Engineer: The target is acyl-coenzyme A thioesterase 13 from Macrostomum lignano.

Target sequence: VACTKNTCTVELAIDTEHANTYGTLHGGLTASLVDTMTTMALVANNSPPGVSVELSVSYMRPAAVGSTLLIHSEIVKLGKSMAFLTSEFRDKESGKLIATGKHIKHL

Starting minibinder: SNDDGGAGGVNRVTSKKELPFVAAMLAMEAELAEAMKEPSKKLRRKKERAILAKTADELEEIRTKQGLKSALFKIVIDNLRKQAAQ

Predicted structure:
């Protein structure tokens, strides 16, 4: 786990409680992680947490139980009243893109 | 380090440890969204401060109980308390 001023990278080992009946990362949990990981990057940058205006997730590949994800979150733009955030989910071993997220928050 | 998700022990189950922290962050956001409905600026800010302070206390308890060691968790907690004091 590492943060810079505008970014944070977190590891997540996928376990059975994160998985759907097919043994892959549950899409609803992925959306929750976009929300929380981008919010944590925002707060770590000494900004208020705000409230969500828009949350969007694009799912590219399944992530199986037993794999480890790198979740990279970024503050793309931090305005007076709005924050624009992104996240990228990659398989740690292969580097393949699992999902991306965009999060717009009202401060 | 252990290789697969089938390995026993505690060293690769960090996602179980972090889930309560994630849940508390989501609960905080829901409470903040509800507080935004308050038309009085003074009362709205009072509600926001209380939510941030309470959440920071809950997150610190989770961090300690679950043994979360990353500096990120402590930074988030400290900054929420700072925001609550403003």

Analyst: Every structure and binding effect here is computed, not measured.

Engineer: Before I put R12S with S15T on the order sheet, do these binder mutations hurt binding?

Analyst: No, the prediction is essentially neutral. Binder position 12 only grazes the target either way. Thr15 loses Ser15's hydrogen bond and packing with target His18, so that contact seems dispensable. The starting design stays.

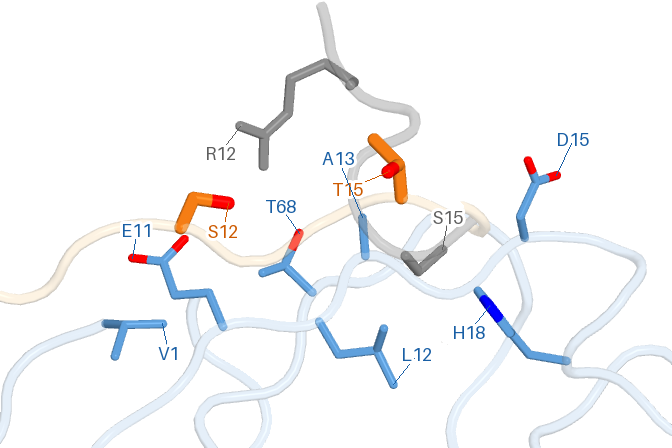
R12S and S15T near target Glu11 and His18, with old side chains gray, new ones orange and target residues blue. Throughout, dashed lines are the polar contacts of just the one model drawn; the description keeps to bonds found in a majority of the models.

Engineer: Does E29Y weaken binding?

Analyst: Yes, predicted binding falls sharply. Binder Glu29 hydrogen-bonds to target Ser52 and forms a salt bridge with Lys105, despite the like-charged Asp35 nearby. The tyrosine variant cannot be placed reliably; lost charge and added bulk are plausible causes.

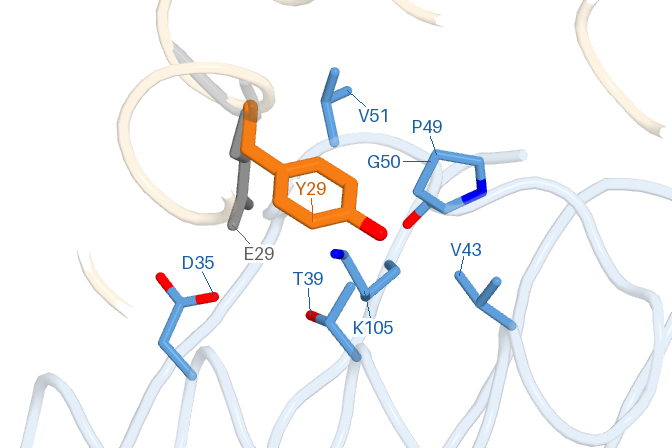
E29Y laid onto the earlier pose, near target Asp35, Val51 and Lys105.

Engineer: Quick sanity check on Q83S: gain, loss, or wash?

Analyst: A predicted wash, so it is not kept. Binder Gln83 rests against target Pro48, while the shorter serine only brushes Ser47 and Pro48. That packing apparently adds little.

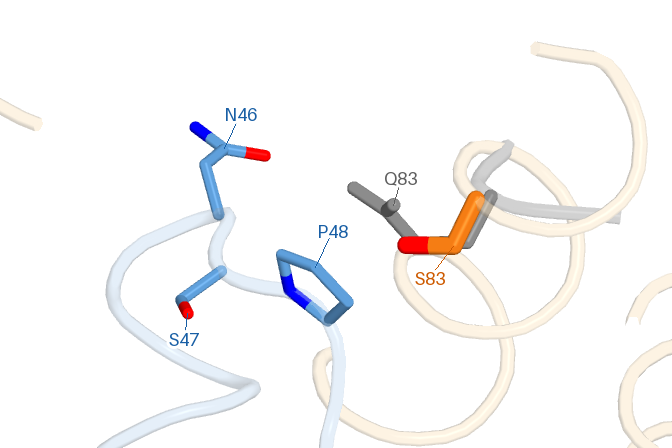
Q83S beside target Asn46, Ser47 and Pro48.

Engineer: Identify the impact of L80K on binding strength.

Analyst: Computed strength drops greatly. Leu80, on the binder's third helix, sits against target Val43 and Pro49. Lysine yields no trustworthy pose, probably because this nonpolar patch cannot compensate for burying a charge.

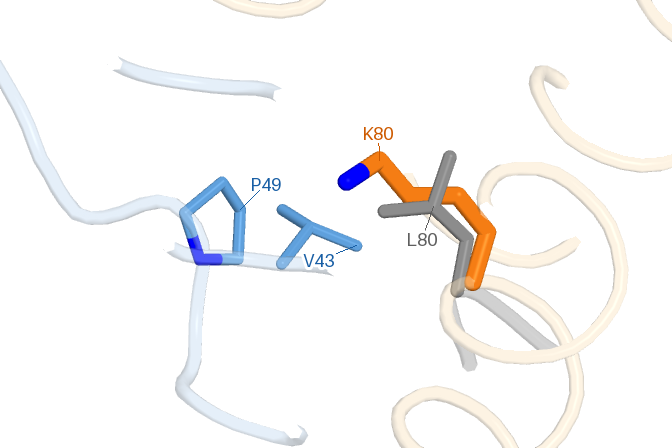
L80K beside target Val43 and Pro49.

Engineer: What would you expect from M36L?

Analyst: Expect roughly unchanged binding. Both side chains lie against target Val51, so leucine seems an adequate stand-in. Elsewhere, binder Glu29 adds packing with target Ser52, and binder Leu72 trades target Cys3 for Cys8. Met36 stays.

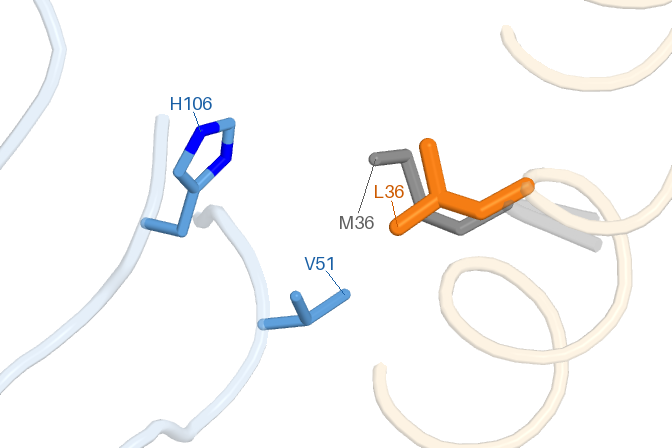
M36L near target Val51 and His106.

Engineer: Before I order M28W, does it hurt binding?

Analyst: Yes, modelled binding suffers badly. Tryptophan still meets target Pro49, but binder Leu32 moves from that proline to Val51, and binder Glu29 loses its salt bridge to target Lys105. The large ring may unsettle its neighbours on the first helix.

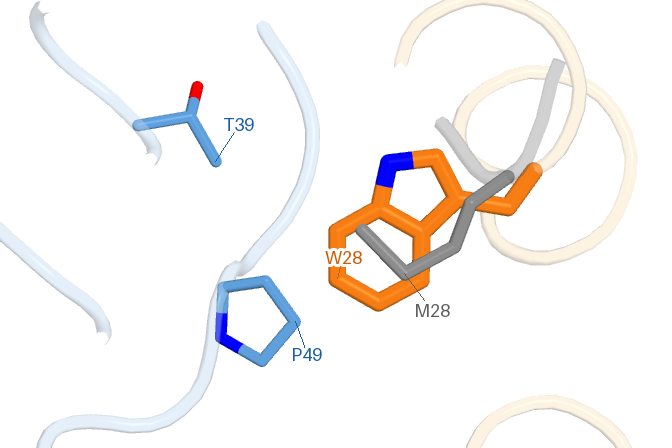
M28W near target Thr39 and Pro49.

Engineer: Does L26T weaken binding?

Analyst: Yes, by a wide predicted margin. Binder Leu26 covers target Asp35 and Thr36, whereas threonine scarcely reaches Thr36. It is probably too short, and its branching suits helices less well.

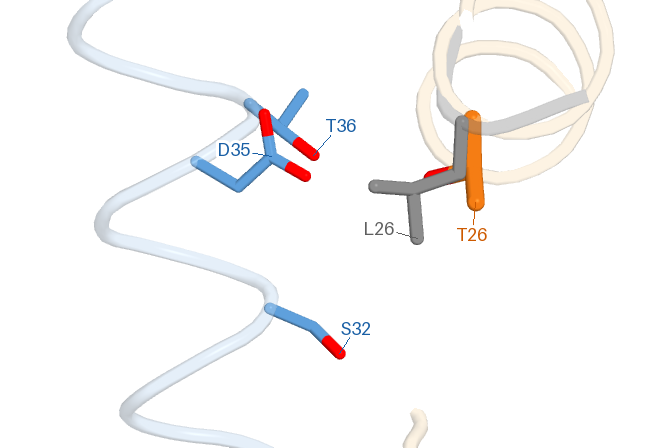
L26T beside target Ser32, Asp35 and Thr36.

Engineer: Quick check on V76R: gain, loss, or wash?

Analyst: A large predicted loss. Binder Val76 nestles against target Met40 and Val43. Arginine gives no dependable pose, likely being too long and too charged for that hydrophobic spot.

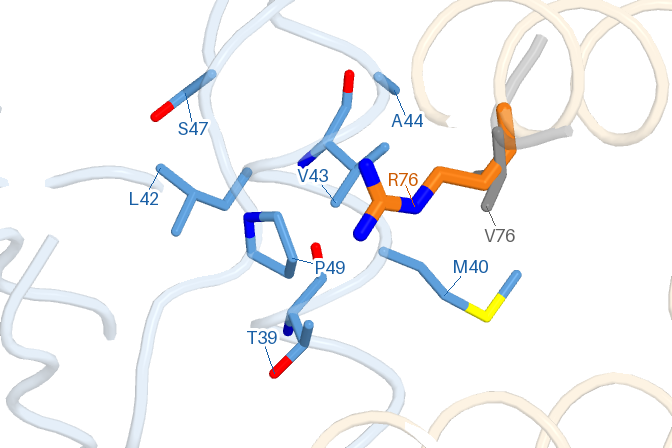
V76R laid onto the earlier pose, near target Met40 and Val43.

Engineer: Identify the impact of L26K together with L80A.

Analyst: Predicted binding strength decreases steeply, and the pose becomes uncertain. The binder gives up one leucine against target Asp35 and Thr36 and another against Val43 and Pro49. Lost packing is a likely cause, but this step cannot apportion the blame.

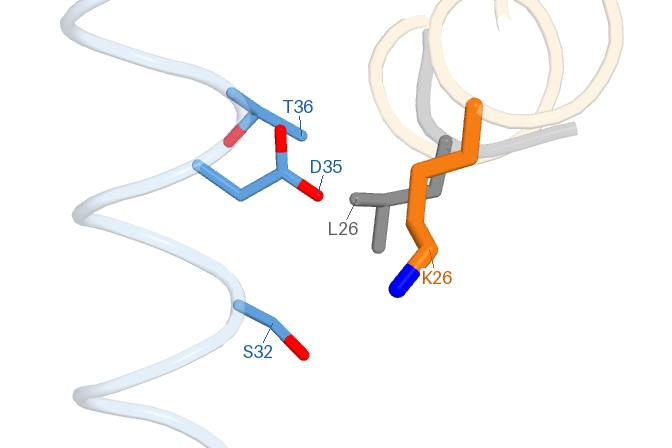
L26K near target Ser32, Asp35 and Thr36.

Engineer: What would you expect if M36A and R81K were applied?

Analyst: Expect about the same binding, so neither is kept. Binder Ala36 retains only a glancing contact with target Val51, suggesting that a long side chain is optional there. Binder position 81 has no lasting target contact with either residue.

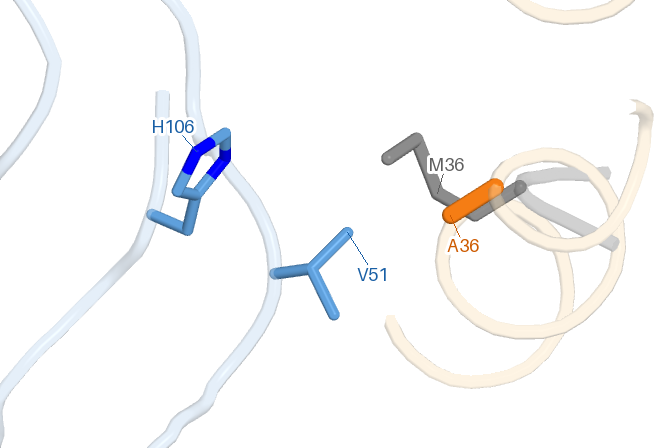
M36A near target Val51 and His106.

Engineer: Before L26Y goes on the order sheet, does it hurt?

Analyst: Yes, predicted binding suffers. Tyrosine keeps leucine's contacts with target Asp35 and Thr36 and adds Ser32, while binder Val22 and Met25 also gain packing. The contacts don't explain the loss.

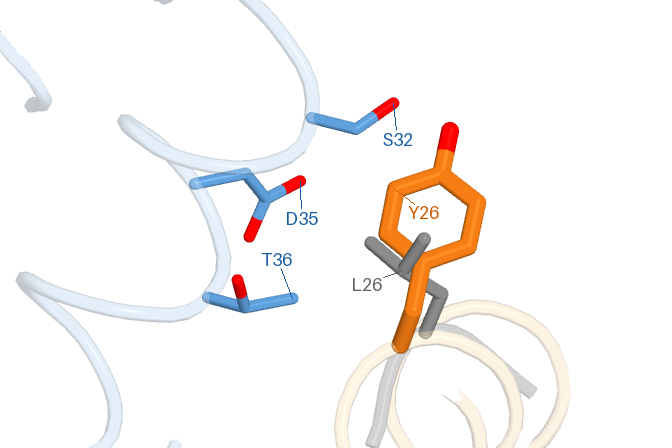
L26Y beside target Ser32, Asp35 and Thr36.

Engineer: Does M36A with I62V weaken binding?

Analyst: No, computed binding looks unaffected. Alanine again loosens the contact with target Val51, and position 62, on the binder's second helix, makes no consistent target contact before or after. The start remains the best design so far.

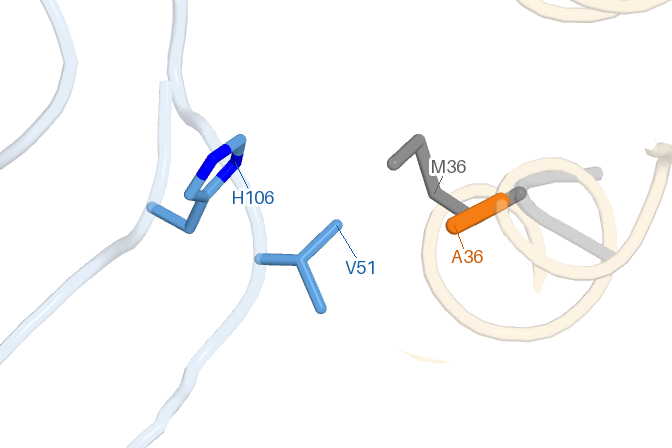
M36A beside target Val51 and His106.

Engineer: M36N with Q83V: gain, loss, or wash?

Analyst: A wash in the prediction, and neither carries forward. Binder Asn36 still touches target Val51, and binder Val83 still meets target Pro48. Both positions seem to accept polar and nonpolar side chains.

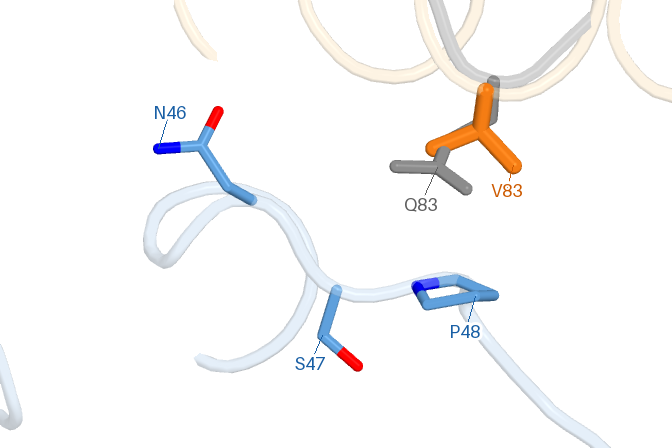
Q83V beside target Asn46, Ser47 and Pro48.

Engineer: Identify the impact of F21W on binding strength.

Analyst: Predicted strength increases, making this the best design so far. Binder Phe21 touches target Met40, while tryptophan also reaches Leu33 and Met37, so its broader ring may cover this hydrophobic patch better. The pose shifts too: binder Leu19 picks up target Leu12 and Leu29, while binder Val22, Asn79 and Leu80 lose some packing.

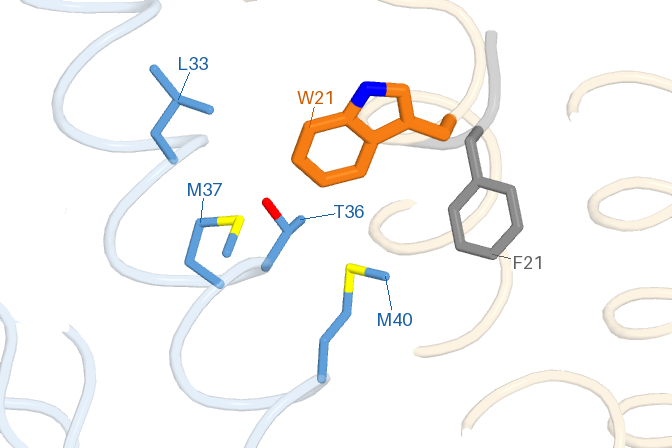
F21W among target Leu33, Thr36, Met37 and Met40.

Engineer: What would you expect from adding A33D and L72K to that design?

Analyst: Expect weaker binding. Binder Ala33 sits against target Val51, which aspartate hardly touches. Binder Leu72 contacts target Cys3, Cys8 and Met40, while lysine keeps only Cys3. Both mutations put charge against nonpolar surface, and either could be responsible.

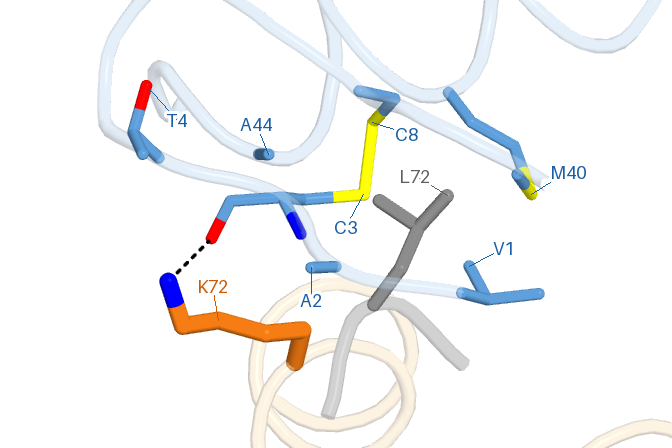
L72K near target Cys3, Cys8 and Met40.

Engineer: Before I order M28L on the F21W design, does it hurt binding?

Analyst: Yes, modelled binding suffers. Leucine keeps the contact with target Pro49, but the pose shifts. Although binder Val22 and Glu29 gain packing, binder Trp21 loses target Leu33 and Met37, and binder Leu19 loses target Leu29. Given the tryptophan result too, this position may need methionine's slim, flexible shape.

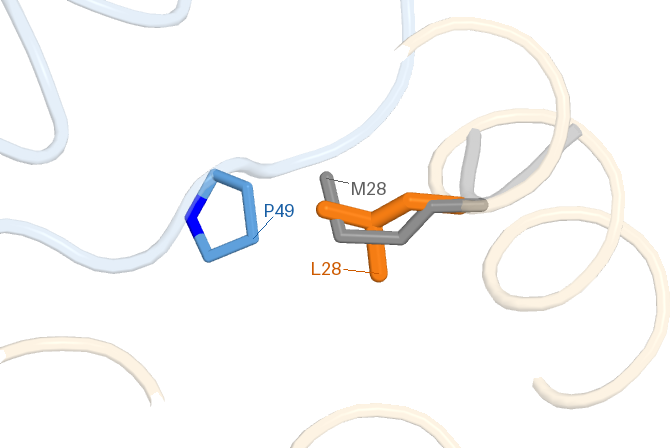
M28L beside target Pro49.

Engineer: Does adding S15L and E18M to the F21W design weaken binding?

Analyst: No, it strengthens predicted binding, and both are kept. In the F21W design, binder Ser15 has no stable target contact. Leu15 lies against target Leu12, Ile14, Thr16 and Leu29, and its backbone hydrogen-bonds to Ala13 and Asp15. Binder Met18 trades Glu18's backbone hydrogen bond to target His18 for packing against Met37 and Met40.

The pose shifts, and binder Asn11 now hydrogen-bonds to the target backbone at Thr9 and Glu11, while binder Trp21 leaves target Leu33 and Met37. Added hydrophobic cover and backbone pairing probably explain the gain, but neither mutation can be credited alone.

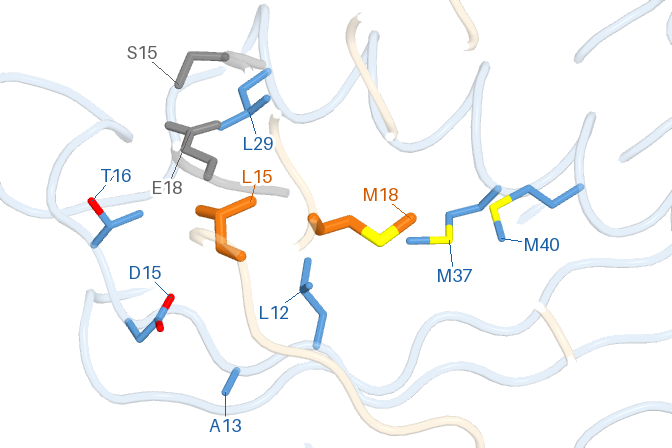
S15L and E18M, with the old binder laid onto the new pose, near target Leu12, Leu29, Met37 and Met40.

Engineer: Which design is best overall?

Analyst: The one carrying S15L, E18M and F21W, which is predicted to bind far better than the start and has a confidently modelled interface.

Final sequence: SNDDGGAGGVNRVTLKKMLPWVAAMLAMEAELAEAMKEPSKKLRRKKERAILAKTADELEEIRTKQGLKSALFKIVIDNLRKQAAQ

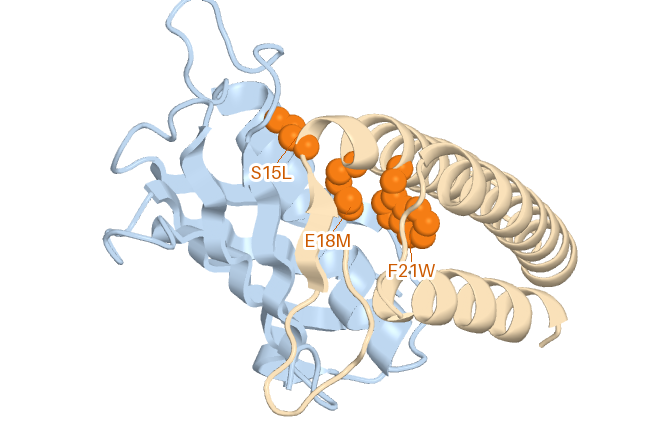
The whole final complex, with the target pale blue, the binder pale orange and side chains that differ from the start as orange spheres.

Engineer: What does this target want from a binder?

Analyst: The predictions favor well-fitted hydrophobic side chains. On the binder's first helix, that means Trp21 against target Met40, with the Leu15 and Met18 pair extending coverage to target Leu12, Leu29 and Met37. Binder Leu26 suits the surface at target Asp35, and binder Met28 suits target Pro49. On the third helix, Val76, Leu80 and probably Leu72 are best left nonpolar, facing target Met40, Val43 and Pro49.

The favored polar contacts join binder Glu29 to target Ser52 and Lys105, and the binder's backbone at Asn11 and Val13 to the target strand at Glu11 and Ala13. Binder positions 36 and 83 look tolerant.

The predictions argue against positive charge at binder positions 76 and 80, tyrosine at 29, threonine or tyrosine at 26, tryptophan or leucine at 28, and the charged pair A33D and L72K.